The antibody Fv covered a patch of strand, loop and helix on a DUF2188 domain-containing protein from Oceanidesulfovibrio marinus. The patch mixed exposed hydrophobic side chains with charged ones and accessible backbone groups.

Target sequence: MAEEVTESYKGQTIKLTPKDEKCSQWALTLLDSEGNEWQHVPMAGDTKESALDRGRQMIDHEEARKG

Starting Fv: VH: QVQLQESGPGLVKPSETLSVTCTVSGGSISSSLYNWGWIRQPPGKGLEWIGSIYADGSAFYNPSLKSRVTISVDTSKNQFSLKLSSVTAADTAVYYCARQGAYGGGGRGLFLPGAFDHWGQGTLVTVSS VL: DIQMTQSPSTLSASVGDSVTITCRASQSVGSYLAWYQQKPGKAPKLLIYKASSLQSGVPSRFSGSGSGTEFTLTISSLQPDDFATYYCQQLYSSPLTFGQGTKLEIK

All structures, and all gains, losses and ties, were computed rather than measured. Binder residues are marked HC (heavy chain) or LC (light chain), and unmarked residues belong to the target. Numbering runs sequentially along each chain and follows no antibody scheme. Each candidate was built on the incumbent, the best design up to that point, and compared with it.

The first candidate, HC p.Gly105Val, replaced a CDR-H3 glycine that grazed Trp38. Grafting it onto the incumbent left the predicted grip about the same, and it was set aside. The valine lay against Arg65, a contact that apparently added little.

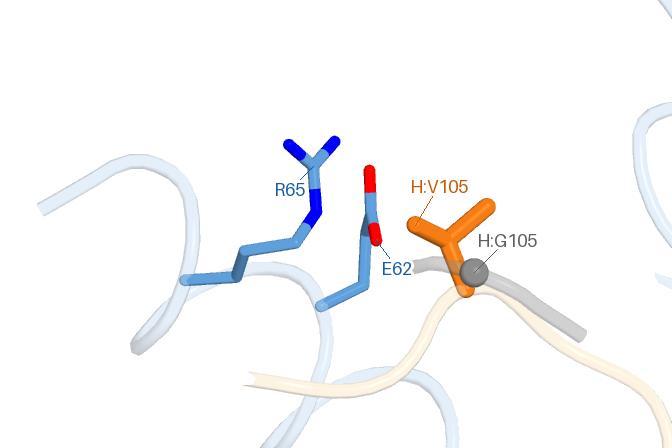
HC p.Gly105Val near Glu62 and Arg65, with the old binder laid onto the new pose, the old side chain gray, the new one orange and target residues blue. These views use one predicted model apiece and draw its polar contacts as dashes; the discussion ignores those that don't recur across predictions.

In HC p.Tyr54Phe/p.Gly106Arg/p.Gly107Tyr, the outgoing tyrosine had hydrogen-bonded to the Met43 backbone and rested on Arg54, while neither glycine had a steady partner. The computed verdict was a probable loss in affinity. No reliable pose emerged. Removing the tyrosine hydroxyl may have mattered, but so may crowding the flexible loop.

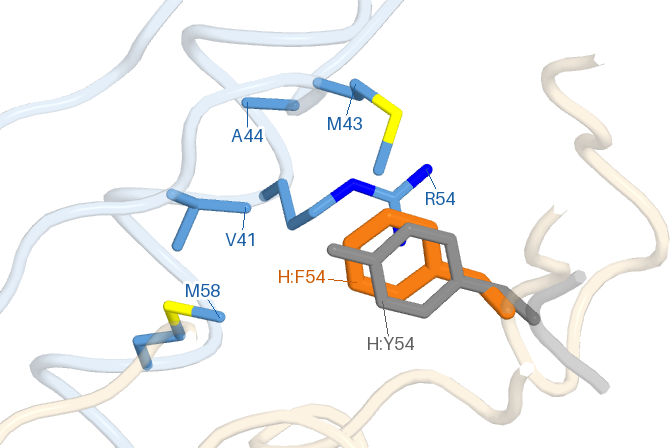
HC p.Tyr54Phe with Val41, Met43, Ala44, Arg54 and Met58.

HC p.Phe60Leu changed a CDR-H2 ring lying across Met43 and Gly45. In this variant the modelled hold was weaker, and the binder could not be placed with confidence. A flat ring probably covered the backbone exposed at Gly45 better than a branched chain could.

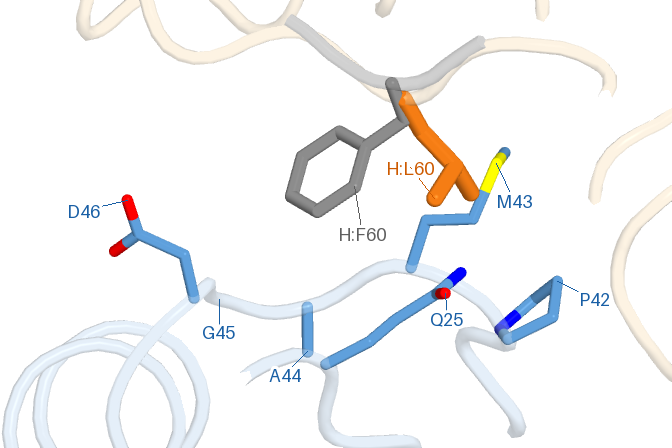
HC p.Phe60Leu, laid onto the incumbent's pose, beside Gln25 and the loop from Pro42 to Asp46.

LC p.Tyr32Arg/p.Leu91Trp/p.Ser94Asp altered a tyrosine that hydrogen-bonded to Glu37 and leaned on it and His40, a leucine that brushed His40 and Pro42, and a serine against Met43. The variant showed far poorer predicted binding and no dependable pose. The lost tyrosine, the added bulk and a charge beside methionine were all plausible causes.

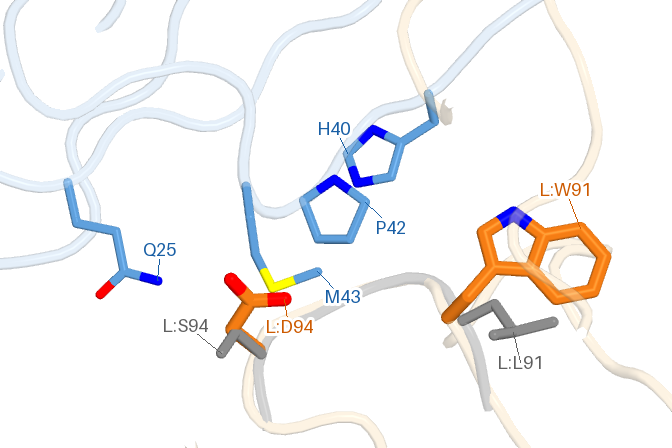
LC p.Leu91Trp/p.Ser94Asp, laid onto the incumbent's pose, with Gln25, His40, Pro42 and Met43.

LC p.Lys50Asp reversed a charge in glancing contact with Glu37 and Trp38. The change seemed to do little in the model and was not kept. The aspartate found no steady partner, while HC Arg108 settled on Trp38 and HC Phe111 on Arg65. The lysine's charge therefore looked dispensable.

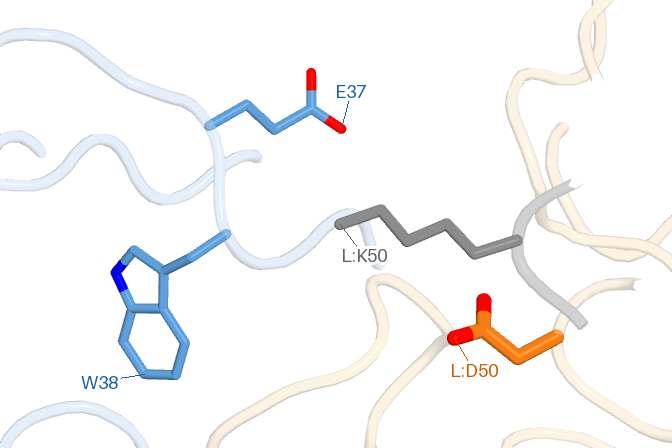
LC p.Lys50Asp beside Glu37 and Trp38.

LC p.Leu91Asp put a carboxylate where leucine had skimmed His40 and Pro42. In this binder it boosted predicted binding, and the candidate became the incumbent. The aspartate only grazed Pro42, so the contacts did not explain the gain.

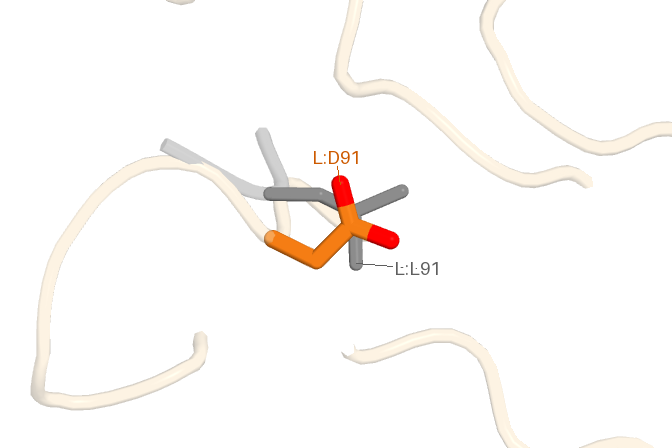
LC p.Leu91Asp, with no target residue close enough to be drawn.

HC p.Leu33Thr shortened a CDR-H1 side chain nestled against Gln57, Met58 and His61 on the helix. Grafting it in loosened the predicted grip. Threonine just reached Gln57, and HC Phe111 lost its backbone hydrogen bond to Gln39. Leucine's longer hydrocarbon surface probably both covered the helix and supported CDR-H3.

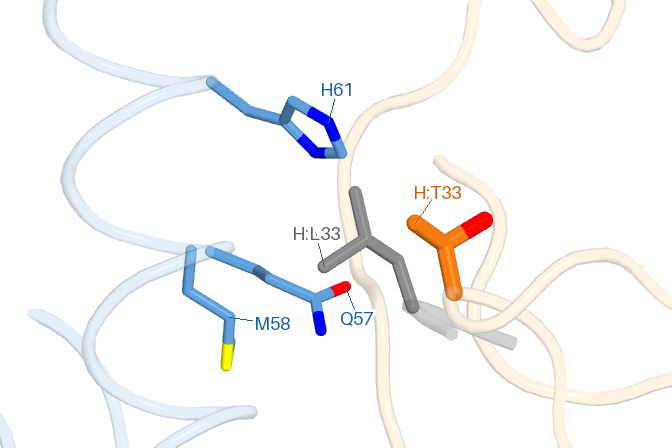
HC p.Leu33Thr facing Gln57, Met58 and His61.

HC p.Pro113Thr replaced a proline resting on Gln39. The calculation suggested no real difference, so the incumbent stayed. Threonine made only slight contact with Gln39, and HC Phe111 took over from HC Leu110 against Trp38, an exchange that may have evened things out.

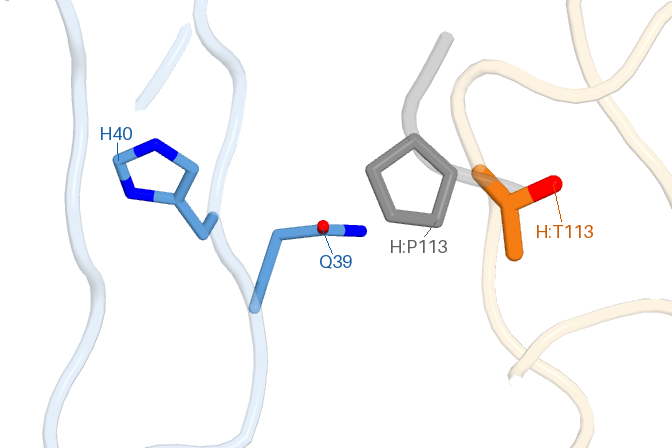
HC p.Pro113Thr near Gln39 and His40.

HC p.Tyr54Asp removed the ring that lay on Ala44 and Arg54 and hydrogen-bonded to the Met43 backbone. The predicted hold was much weaker, with no trustworthy pose. An acid near Arg54 might have seemed complementary, but aspartate presumably lacked both the reach and the packing surface of tyrosine.

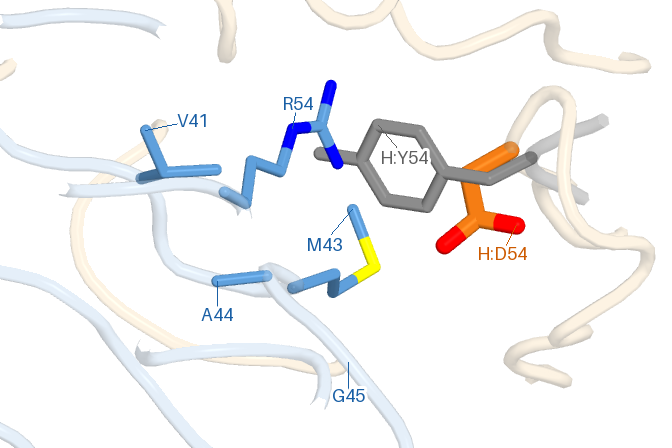
HC p.Tyr54Asp with Val41, Met43, Ala44, Gly45 and Arg54.

HC p.Phe60Met exchanged the ring then covering Gln25, Met43 and Gly45 for a flexible chain. The variant showed much poorer computed binding, and its placement was uncertain. Together with the leucine result, this suggested that the site needed a rigid, flat shape as well as hydrophobicity.

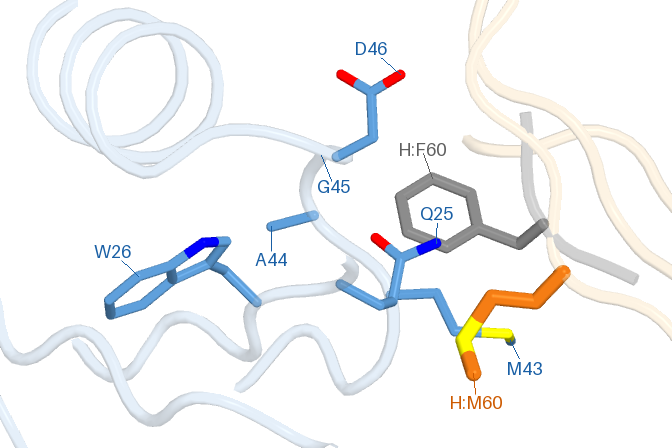
HC p.Phe60Met with Gln25, Trp26, Met43, Gly45 and Asp46.

HC p.Phe60Tyr/p.Gly107Val came together with LC p.Tyr32Val. The phenylalanine had covered the same patch, the glycine's backbone had hydrogen-bonded to Arg65, and the tyrosine had bonded to Glu37 while touching His40. The combination seemed to hurt badly in the prediction, which gave no credible pose. With the other substitutions present, it did not settle whether HC position 60 could accept a hydroxyl.

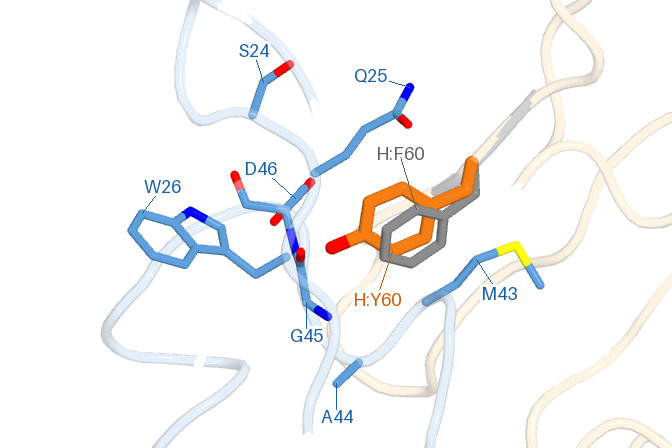
HC p.Phe60Tyr, laid onto the incumbent's pose, near Gln25, Trp26, Met43 and Gly45.

LC p.Ser94Arg enlarged a small CDR-L3 residue tucked against Met43. It sharply reduced predicted binding. Arginine touched Gln25 and Met43, and HC Asn35 gained a hydrogen bond to Arg54. However, HC Asp56 lost its salt bridge to Arg54, HC Leu33 left Gln57, and HC Leu110 left Trp38. The long, charged side chain probably unsettled a snug fit well beyond its own position.

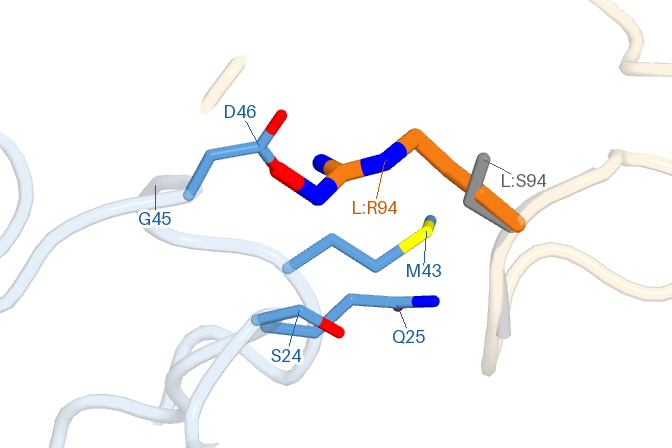
LC p.Ser94Arg near Gln25, Met43, Gly45 and Asp46, with the old binder laid onto the new pose.

HC p.Ser58Thr/p.Gly104Asp/p.Gly109Pro replaced a serine hydrogen-bonded to Asp46, a glycine with no steady contact, and another that grazed Glu62 and Arg65. Grafting the set improved the predicted grip, making this the incumbent. Threonine now packed against Asp46 and proline against Glu62, while the aspartate had no regular partner. HC Phe111 gained His61 and HC Leu110 lost Trp38. Fewer glycines may have steadied CDR-H3, but no single substitution could be credited.

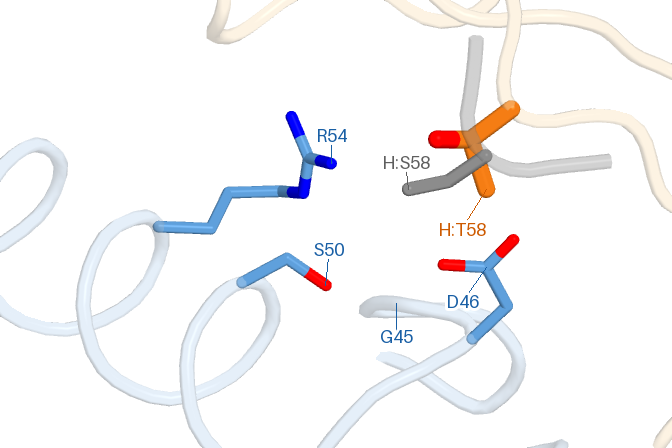
HC p.Ser58Thr with Gly45, Asp46, Ser50 and Arg54.

HC p.Gly114Ser added a side chain at a position with no lasting target contact. The computed reading was probably no real difference, and it was not carried forward. Serine met Pro42, apparently too modest a contact to matter.

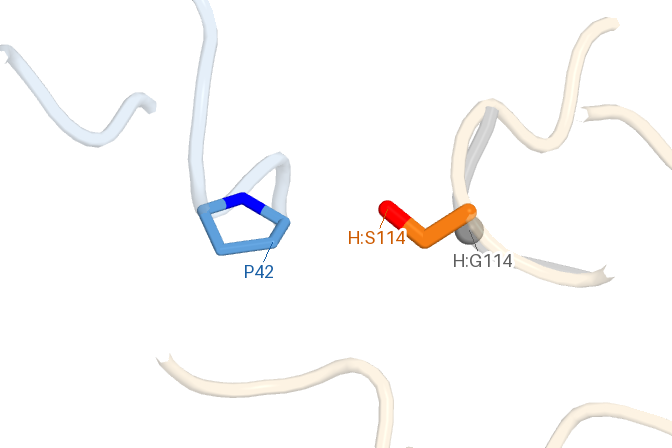
HC p.Gly114Ser beside Pro42.

HC p.Tyr54Asn/p.Gly107Ser was paired with LC p.Ser93Phe. The tyrosine had engaged the Met43 backbone and Arg54, the glycine had no steady contact by then, and the serine had brushed Pro42. The modelled hold was far weaker. The pose shifted, with asparagine skimming Ala44 and Arg54, the new serine free, and phenylalanine on Lys19. HC Asn35 bonded to the Met43 backbone and Arg54, and HC Phe111 traded His61 for Trp38. The HC Asp56 salt bridge and the contact of HC Pro113 with Val41 disappeared, although any of the substitutions could have contributed.

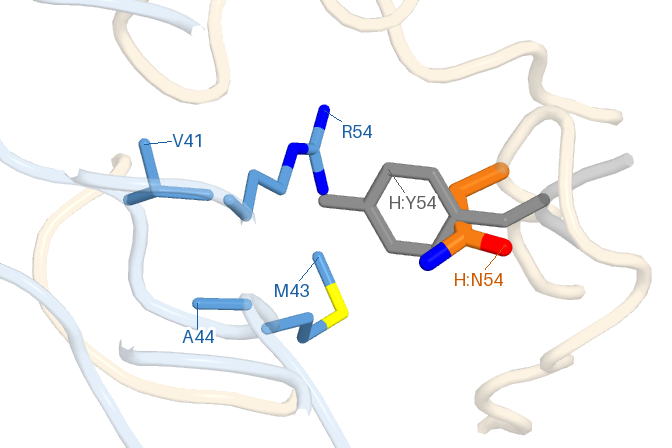
HC p.Tyr54Asn in the combined candidate, with Val41, Met43, Ala44 and Arg54.

HC p.Tyr54Asn alone removed the same tyrosine from the Met43 backbone and Arg54. This variant showed far poorer predicted binding, so that substitution sufficed for a large loss. Asparagine hydrogen-bonded to the Ala44 backbone and Arg54, HC Asn35 again made its new bonds, and HC Phe60 reached Gln25. Yet the HC Asp56 salt bridge broke, HC Phe111 left His61, and LC Tyr92 stopped packing against His40. Extra hydrogen bonds apparently could not replace a ring that held the interface in register.

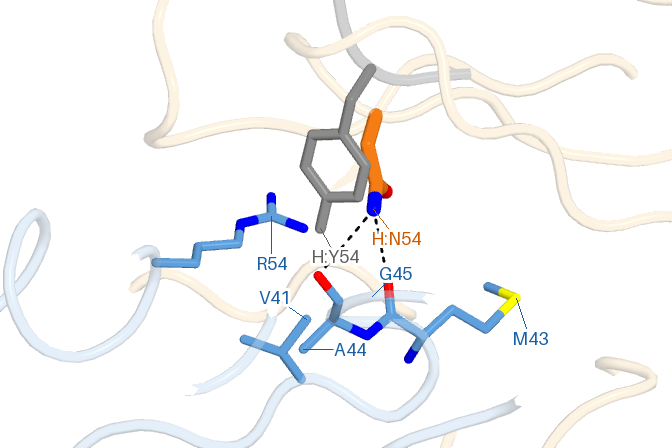
HC p.Tyr54Asn alone, with Val41, Met43, Ala44, Gly45 and Arg54.

HC p.Phe60Leu returned alongside LC p.Tyr92Phe/p.Ser94Gly. The phenylalanine had covered Met43 and Gly45, the tyrosine had held His40 by packing and a backbone hydrogen bond, and the serine had touched Met43. The set seemed to hurt greatly in the model, leaving the pose unresolved. The leucine had already lost on its own, and the LC substitutions' share remained unknown.

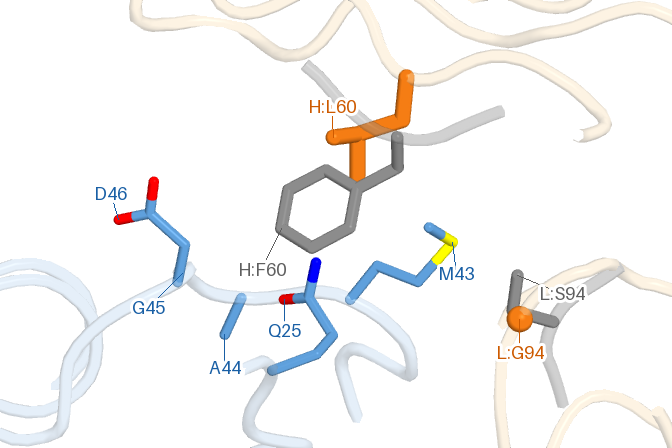
HC p.Phe60Leu and LC p.Ser94Gly around Gln25, Met43, Ala44, Gly45 and Asp46.

HC p.Ala115Ile enlarged a CDR-H3 residue that had no steady contact with the target. It boosted predicted binding and was adopted. Isoleucine also stayed clear of the target, and the only added encounter brought HC Arg108 near the like-charged Arg65. The contacts did not account for the gain, though support for the base of the loop was possible.

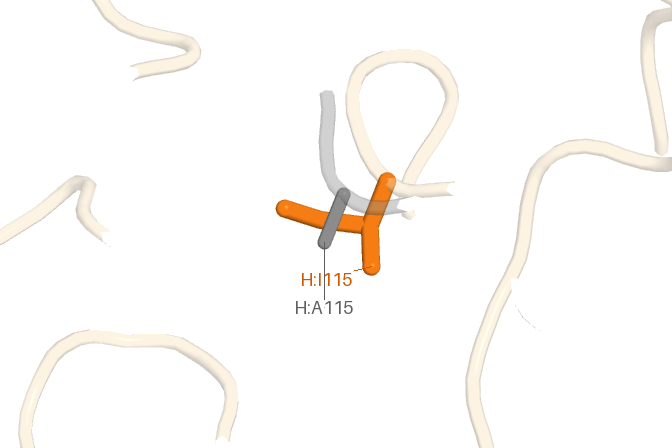
HC p.Ala115Ile, with no target residue close enough to be drawn.

That candidate was the best overall, combining LC p.Leu91Asp with HC p.Ser58Thr/p.Gly104Asp/p.Gly109Pro/p.Ala115Ile. Its predicted binding was far better than the starting design's, and its interface was confidently modelled.

Final Fv: VH: QVQLQESGPGLVKPSETLSVTCTVSGGSISSSLYNWGWIRQPPGKGLEWIGSIYADGTAFYNPSLKSRVTISVDTSKNQFSLKLSSVTAADTAVYYCARQGAYDGGGRPLFLPGIFDHWGQGTLVTVSS VL: DIQMTQSPSTLSASVGDSVTITCRASQSVGSYLAWYQQKPGKAPKLLIYKASSLQSGVPSRFSGSGSGTEFTLTISSLQPDDFATYYCQQDYSSPLTFGQGTKLEIK

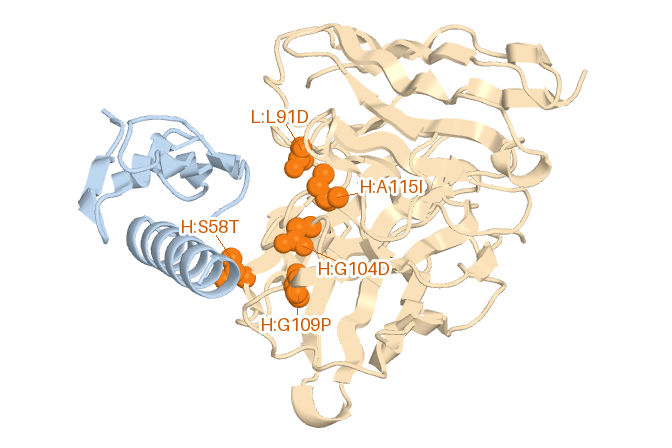
The final complex, with the target pale blue, the binder pale orange and side chains that differ from the start as orange spheres.

The predictions favored a close enclosure of Met43 by HC Trp49, HC Phe60, LC Leu96 and a small LC Ser94. Beside it they favored tyrosine at HC 54, bonding to the Met43 backbone and lying on Arg54, with HC Asp56 supplying the salt bridge. Along the helix, the preferred cover was hydrophobic, from HC Leu33 and HC Phe111. At the strand, LC Tyr32 and LC Tyr92 combined packing on His40 with hydrogen bonds, though neither was tested alone. HC Asp104 paired with Arg65 in the final model, but its own contribution was never isolated.

The predictions argued against non-aromatic residues at HC 54 and HC 60, a shorter polar residue at HC 33, and a long, charged one at LC 94. They favored preserving that core and varying its surroundings, where aspartate at LC 91 and isoleucine at HC 115 each helped with little or no direct target contact.